Side-chain substitutions in a minibinder against MepM/NlpD

A surface that mixes charged and nonpolar side chains asks a binder to cover the greasy patches while leaving each charge either a partner or access to water. This site on the murein DD-endopeptidase MepM/murein hydrolase activator NlpD from Streptosporangiaceae posed that problem, with arginines, aspartates and histidines among leucines and aromatic rings. All structures and binding effects here were computed, and none was measured.

Target sequence: MIRASLALLLALAPSPEAVTWQWPLTDHGVVRRFLPPPAPWLSGHRGVDLRASPGTAVHAAGPGTIGYADQLAGRGVVTVHHPNGLRTTYLPVLPSVRRGQHVTTGTPLGTLQSLNPPHCPQHCLHWGLLRERRYLDPLLLTGAGLVRLLPHWP

Starting binder: DEELRSELEEDIDAFKMLWDEDLRKPTLDPEAQKRRFERLLTDATKEFFKFNGIDVSDEEAIEIIKQF

Predicted starting complex, target first:
């Protein structure tokens, strides 16, 4: 009885490392893909651009703590520190959160800022993912719900 | 200071993502792109330290940036 009860509880309990990931927008349209630059100053894209209109609500892709919520070069930037050394970045966003604030998956981070950026002709949300010092494709978070483990490929 | 280092790291990462969106970058040759990138990042790093009550020189900022 005790062993069966413990096994059932462990089977139902979420993994300590498990994180539920969601798209930061309800529209999942990707307009510019991840293509890290070969050198820091060269052309590239350290995240993905998602189709969005100014004023669209932007949501945390996962749980964590706000590491940055301020303007940089006239654009609002929000970052969320997640478990397992992951960070997500959202720009251009007028923040509705502050550094140090706790958030859960789907917590509103702010609204897409209305700028005249040549980044996208119709305005877009830039969504970034880092692990430690490495930029990663944020679509890995939403592609299959397998982000907790690396995909197996031939 | 670990907290200060962590804040600077986030600032530098945000700068790099904004750099990917810079309109002027494609109109510059690669060497000019590098010079502009380094100038802007150096200036931003100095402003970060100034906001935190620390004056750093260009040379000091450049050395600090190399860690990231």
């Amino acid at each position: 009885m005790i062993r069966a009860s413990l096994a059932l509880l462990l089977a139902l309990a979420p993994s300590p490392e498990a994180v539920t990931w969601q798209w930061p927008l309800t529209d999942h349209g990707v307009v510019r893909r991840f293509l890290p630059p070969p050198a820091p100053w060269l052309s590239g894209h350290r995240g993905v651009d998602l189709r969005a209109s100014p004023g669209t609500a932007v949501h945390a892709a996962g749980p964590g703590t706000i590491g940055y919520a301020d303007q940089l070069a006239g654009r609002g930037v929000v970052t969320v520190h997640h478990p397992n050394g992951l960070r997500t970045t959202y720009l251009p966003v007028l923040p509705s959160v502050r550094r140090g604030q706790h958030v859960t998956t789907g917590t509103p981070l702010g609204t897409l800022q209305s700028l005249n950026p040549p980044h996208c002709p119709q305005h877009c949300l830039h969504w970034g993912l880092l692990r430690e010092r490495r930029y990663l494709d944020p679509l890995l978070l939403t592609g299959a719900g397998l982000v907790r483990l690396l995909p197996h490929w031939p | 200071d670990e907290e200060l280092r962590s804040e600077l790291e986030e600032d530098i990462d945000a700068f790099k993502m904004l750099w990917d969106e810079d309109l002027r970058k494609p109109t510059l040759d690669p060497e000019a792109q590098k010079r502009r990138f380094e100038r802007l990042l150096t200036d931003a790093t100095k402003e970060f330290f100034k906001f935190n009550g620390i004056d750093v020189s260009d040379e000091e900022a450049i050395e600090i940036i190399k860690q990231f």

The 68-residue binder met the target mainly through its first helix, with help from the second. Each mutant was made from, and compared with, the best binder so far, called the parent.

Changing glutamine 33 to tyrosine sent computed binding sharply down. This second-helix glutamine had only grazed the target's Trp41, Leu42 and Ser43. The mutant could not be placed reliably, and such light contacts did not explain the loss.

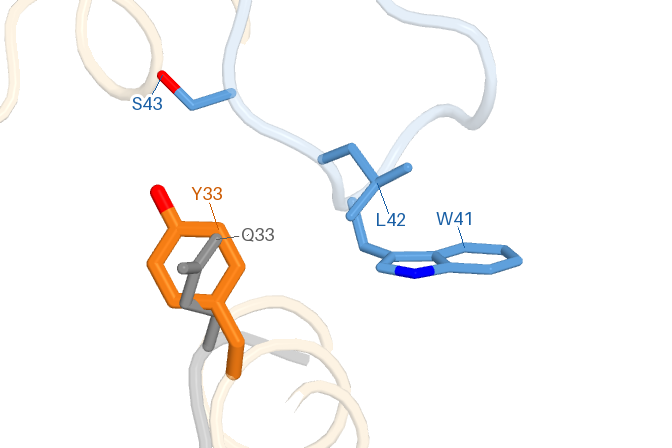
Glutamine 33 to tyrosine, with the old side chain gray, the new one orange, and target Trp41, Leu42 and Ser43 blue. In every panel, a dashed line is a polar contact in that particular model; only those that persist from model to model count as bonds in the text.

Glutamine 33 to isoleucine also scored far below the parent, with no dependable bound structure. Since both an aromatic and a branched replacement fared poorly, glutamine's flexibility or compatibility with a helix may have mattered.

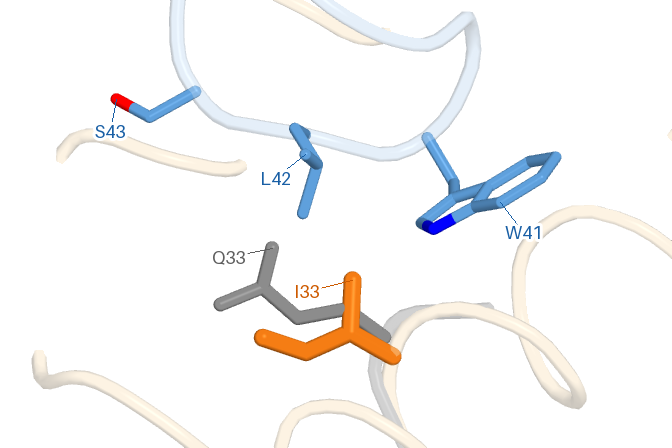
Glutamine 33 to isoleucine, beside target Trp41, Leu42 and Ser43.

With phenylalanine 37 changed to valine, the binder greatly underperformed in silico. The ring had reached from the second helix to the target's Pro40 and Trp41. Valine was probably too short to cover those rings, although the mutant's placement was uncertain.

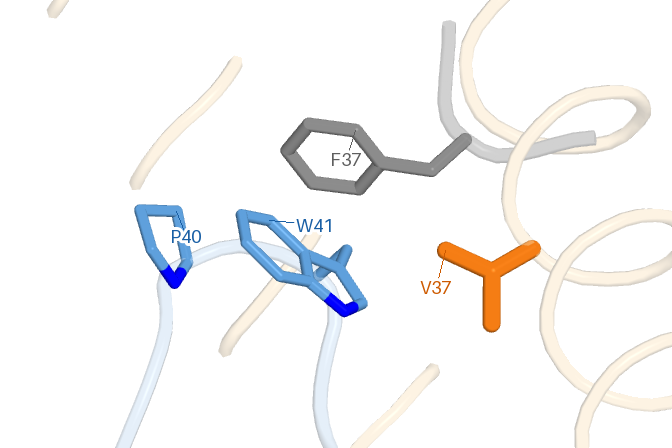
Phenylalanine 37 to valine, with target Pro40 and Trp41.

Glutamate 7 to aspartate, methionine 17 to leucine and aspartate 20 to valine together lowered computed binding. Along the parent's first helix, Glu7 had paired with target Arg99, Met17 had nestled among target Thr89, Leu91, His126, Gly128 and Tyr135, and Asp20 had held target Arg46 by side chain and backbone. No reliable complex emerged, so shorter reach, branching and lost charge all remained possible causes.

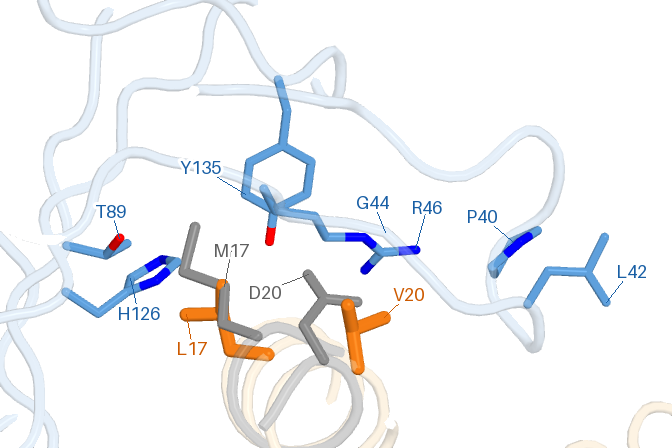
Methionine 17 to leucine and aspartate 20 to valine, with target Arg46, Thr89, His126 and Tyr135.

Phenylalanine 51 to lysine scored far above the parent. The second-helix phenylalanine had made no lasting target contact, whereas lysine formed a salt bridge with target Asp70 and a hydrogen bond to the backbone of Gln71. Its long, positively charged side chain apparently supplied an extra anchor. Elsewhere, binder Asp22 engaged target Arg75 and His119, although binder Glu9 lost its bridge to target Arg87. This mutant became the parent.

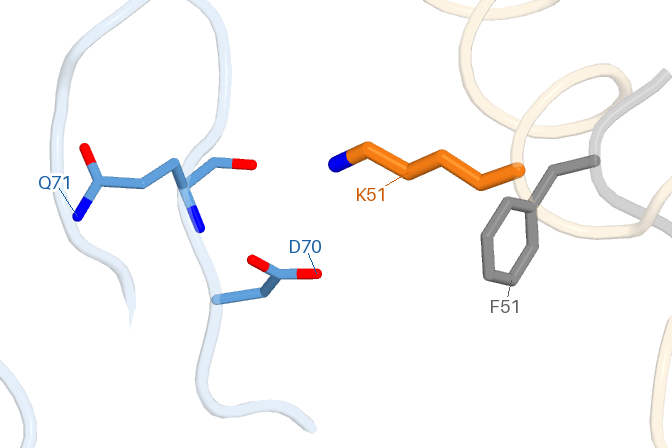
Phenylalanine 51 to lysine, with target Asp70 and Gln71.

Combining glutamate 10 to aspartate, aspartate 13 to glutamate and aspartate 22 to alanine drove computed binding steeply down. Asp10 gained a salt bridge to target Arg87 but lacked the hydrogen bond to Thr79. Glu13 lost the bridges to target Arg87 and Arg133, and Ala22 gave up target Arg75 and His119. Keeping an acid thus did not guarantee keeping its partners, though no single substitution could be blamed.

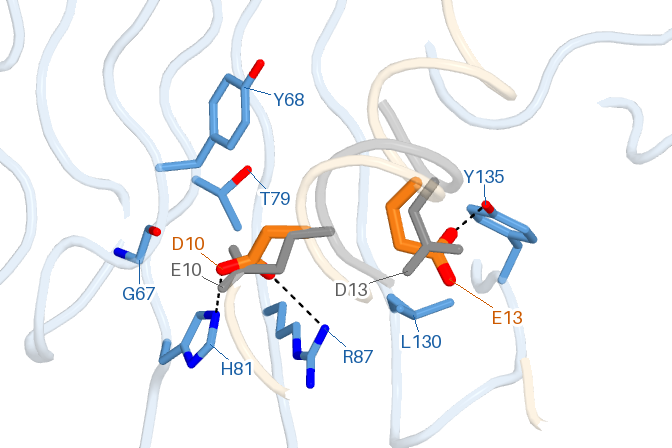
Glutamate 10 to aspartate and aspartate 13 to glutamate, with target Thr79, His81, Arg87 and Tyr135.

The mutant carrying phenylalanine 15 to asparagine, aspartate 22 to glutamate and phenylalanine 37 to tyrosine badly underperformed in silico. Asn15 rested against target Leu72, and Tyr37 kept the old ring's partners. However, Glu22 no longer engaged target Arg75 or His119, and binder Trp19 lost its hold on target Trp41. These first-helix losses plausibly contributed.

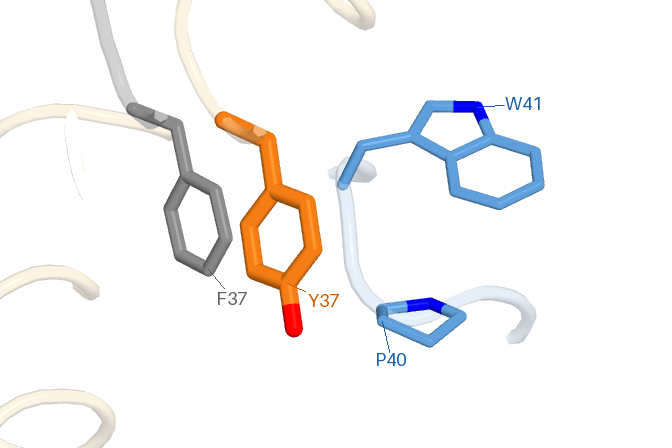
Phenylalanine 37 to tyrosine, beside target Pro40 and Trp41.

Leucine 18 to glutamate, glutamine 33 to leucine and lysine 34 to tryptophan jointly scored far below the parent. Leu18 had lain against target Leu72, Arg75 and Leu91, and Lys34 against target Trp41. Burying a carboxylate among leucines would be expected to cost binding, but without a trustworthy structure the second-helix substitutions also remained suspects.

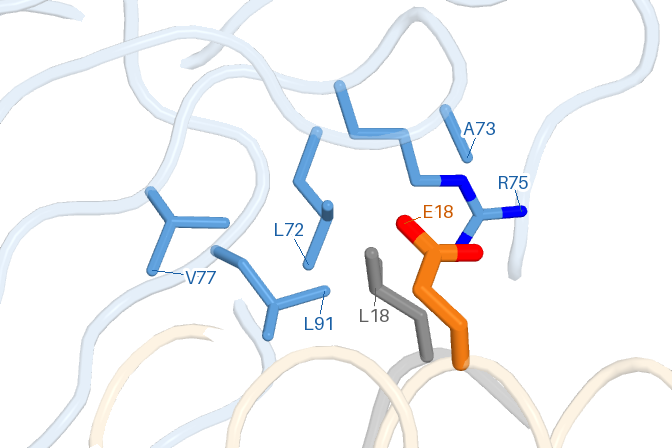
Leucine 18 to glutamate, among target Leu72, Arg75, Val77 and Leu91.

After glutamate 10 to asparagine, methionine 17 to histidine and aspartate 20 to tyrosine, computed binding fell heavily. Glu10 had hydrogen-bonded to target Thr79 and His81, and Asp20 had paired with target Arg46. Removing both acids while putting a polar ring in methionine's pocket may have undermined the first helix's fit, but the mutant's position was unresolved.

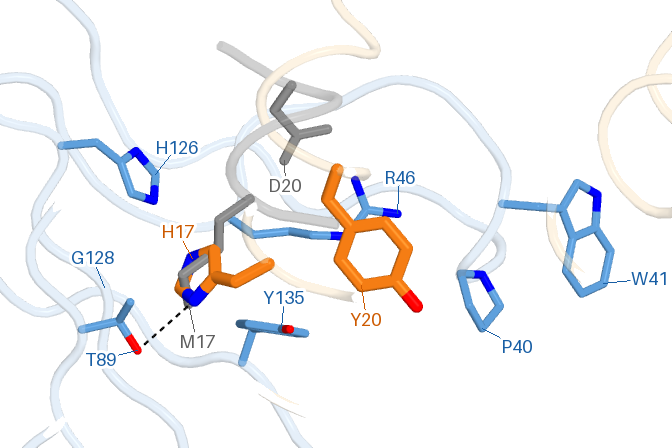
Methionine 17 to histidine and aspartate 20 to tyrosine, with target Arg46, Thr89, His126 and Tyr135.

A mutant with glutamate 7 to glycine, glutamate 10 to lysine and leucine 23 to histidine underperformed in silico. Gly7 could not pair with target Arg99, and Lys10 leaned on target Tyr68 instead of bonding to Thr79 and His81. His23 traded contact with target Ala73 for a backbone hydrogen bond to Ser43, apparently too little compensation.

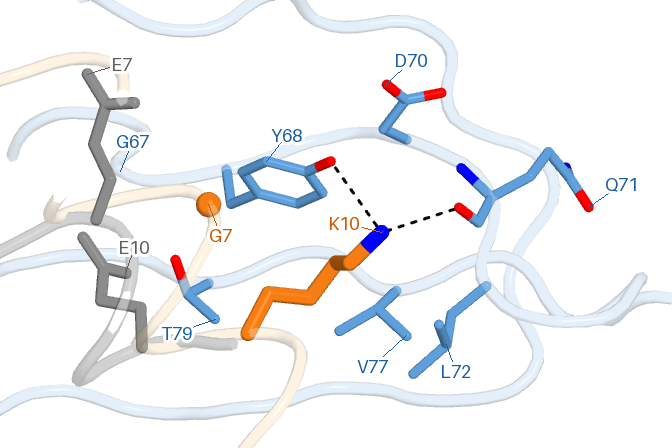
Glutamate 10 to lysine and glutamate 7 to glycine, with target Gly67, Tyr68 and Thr79.

Aspartate 13 to glutamine, aspartate 20 to tryptophan and arginine 24 to tyrosine brought a large drop in computed binding. Gln13 hydrogen-bonded to target Tyr135 but lacked the salt bridges to Arg87 and Arg133. Trp20 spread along target Leu42 through His45 and let go of Arg46, while Tyr24, in the binder's loop, left target Leu42 and Ser43. Aromatic bulk seemed a poor exchange for charge pairing.

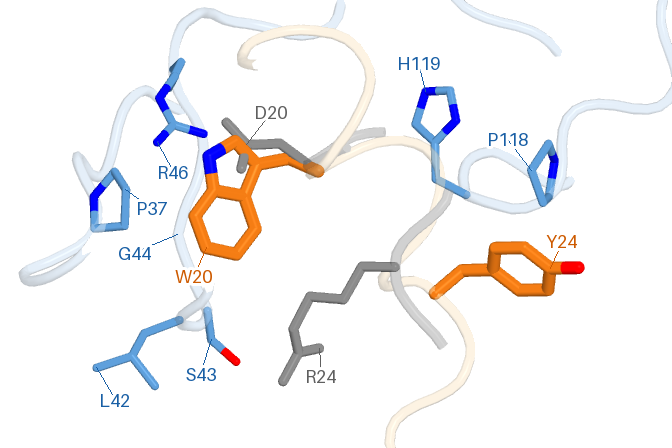
Aspartate 20 to tryptophan and arginine 24 to tyrosine, with target Leu42, Ser43, Gly44 and Arg46.

Together, glutamate 9 to valine, leucine 23 to serine and arginine 24 to valine scored far below the parent. Val9 still touched target Arg133 but could not balance its charge. The smaller Ser23 and Val24 gave up packing against target Ala73, Leu42 and Ser43, so both electrostatics and surface coverage may have suffered.

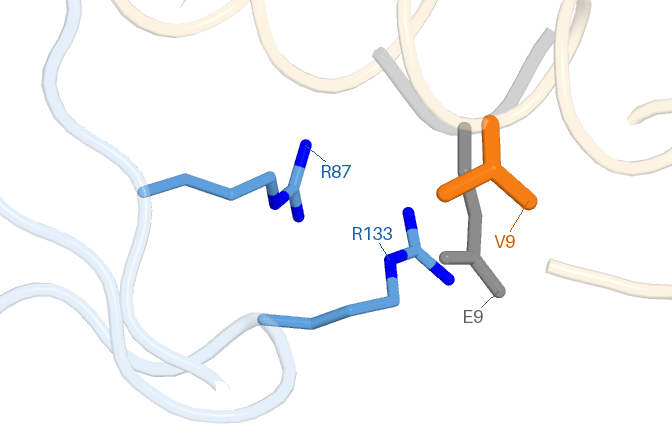
Glutamate 9 to valine, with target Arg87 and Arg133.

With glutamate 10 to valine, alanine 14 to proline and proline 30 to alanine, computed binding went down sharply. Val10 stayed against target Gly67 and His81 without glutamate's hydrogen bonds, Pro14 met target Val77, and Ala30 remained peripheral. The binder shifted as a whole, perhaps because proline, lacking a backbone amide hydrogen, distorted the first helix.

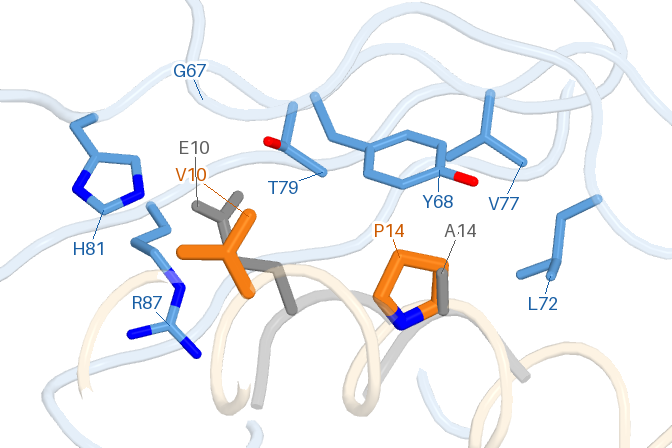
Glutamate 10 to valine and alanine 14 to proline, with target Gly67, Val77, Thr79 and His81.

Glutamate 9 to glutamine, made alone, greatly underperformed in silico. The acid had formed a salt bridge with target Arg133, whereas the similarly sized amide found no steady partner. Hydrogen bonds from binder Glu10 to target Thr79 and binder Asp22 to target His119 also vanished. This pointed to a need for negative charge, consistent with the earlier Val9 mutant.

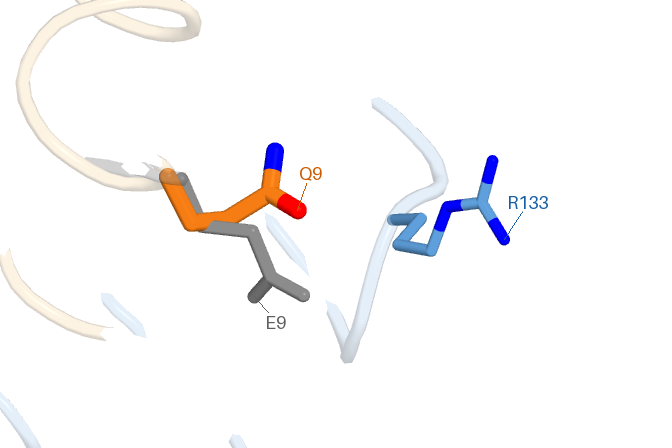
Glutamate 9 to glutamine, beside target Arg133.

Aspartate 11 to methionine, leucine 18 to isoleucine and glutamate 21 to arginine together raised computed binding. Met11 gave up a hydrogen bond to target Tyr68 but packed against both Tyr68 and Leu72, and Ile18 kept leucine's partners. Glu21 had bonded to target Arg32, His45, His119 and His126 while sitting near the like charge of Asp49. Arg21 instead formed a salt bridge with that aspartate, although it lay close to the positive target Arg32. This pairing and the wider nonpolar contact may have outweighed the lost bonds, but neither was tested alone. All three substitutions passed into the new parent.

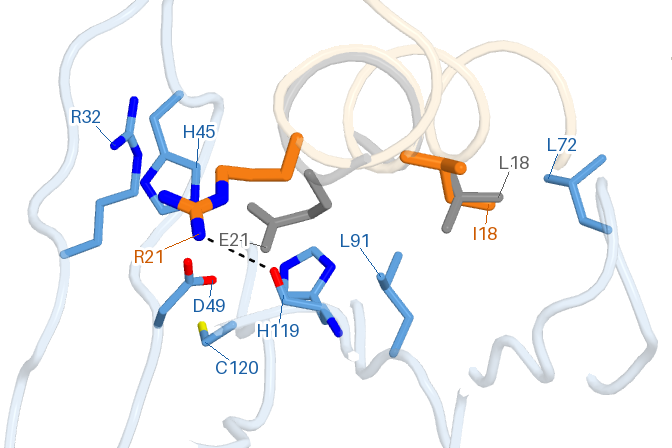
Glutamate 21 to arginine and leucine 18 to isoleucine, with target Arg32, Asp49, Leu72 and Leu91.

Phenylalanine 37 to tyrosine, now by itself, scored about level with the parent and was not retained. Either ring covered target Pro40 and Trp41, though binder Glu9 lost a bridge to target Arg87 that the parent had regained. This tolerance suggested that the earlier mutant containing Tyr37 had suffered mainly from its other substitutions.

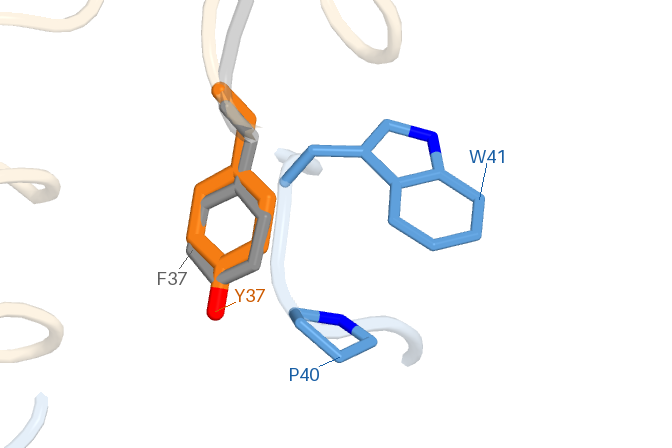
Phenylalanine 37 to tyrosine, with target Pro40 and Trp41.

The combination of aspartate 13 to glutamine, arginine 24 to tryptophan and glutamine 33 to histidine scored below the parent. Gln13 again forfeited the salt bridges to target Arg87 and Arg133. Trp24 kept target Ser43 but not Leu42, and His33 preserved contact with target Trp41. The lost charge pairs offered a plausible explanation, though not an isolated one.

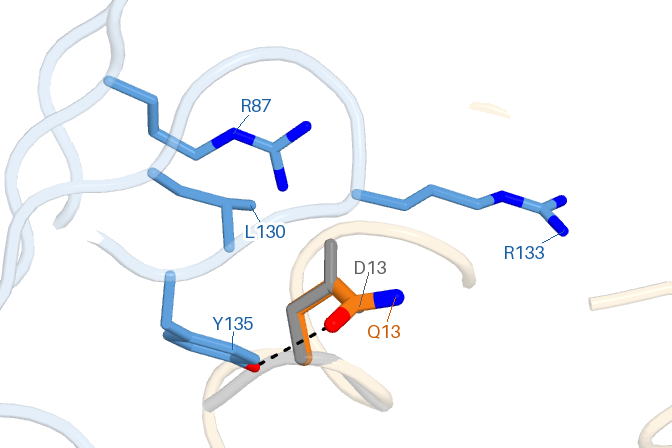
Aspartate 13 to glutamine, with target Arg87, Leu130, Arg133 and Tyr135.

The best design overall carried aspartate 11 to methionine, leucine 18 to isoleucine, glutamate 21 to arginine and phenylalanine 51 to lysine. It scored far above the start, and its interface was predicted with confidence.

Final binder: DEELRSELEEMIDAFKMIWDRDLRKPTLDPEAQKRRFERLLTDATKEFFKKNGIDVSDEEAIEIIKQF

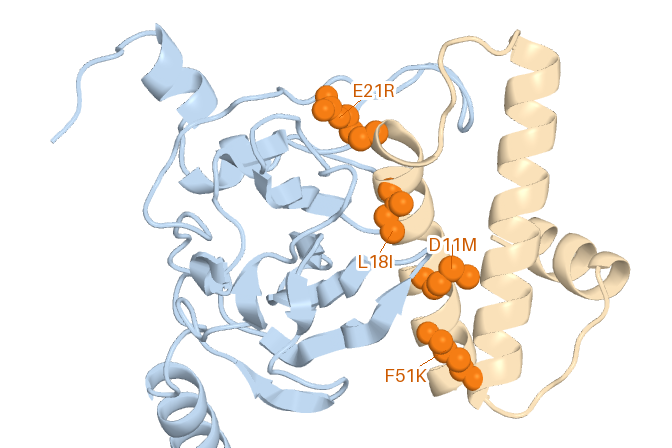
The whole final complex, with the target pale blue, the binder pale orange and side chains differing from the start as orange spheres.

The predictions favored a first helix with precisely placed acids: Glu7 for target Arg99, Glu9 and Asp13 for target Arg87 and Arg133, Glu10 for target Thr79 and His81, Asp20 for target Arg46, and Asp22 for target Arg75 and His119. Of these, only Glu9 was tested alone. Between the acids, the favored designs kept flexible Met17 in the target pocket around Thr89 and Tyr135, and an aliphatic residue at 18 against target Leu72 and Leu91. Nonpolar Met11 by target Tyr68 and positive Arg21 by target Asp49 were favored as a set with Ile18.

On the second helix, the clearest predicted gain came from Lys51 facing target Asp70. The models also preferred an aromatic ring at 37 over target Pro40 and Trp41, and glutamine over tyrosine or isoleucine at 33. They disfavored mutants that neutralized or resized the acids paired with target arginines, put a charge at 18, or introduced proline into the first helix.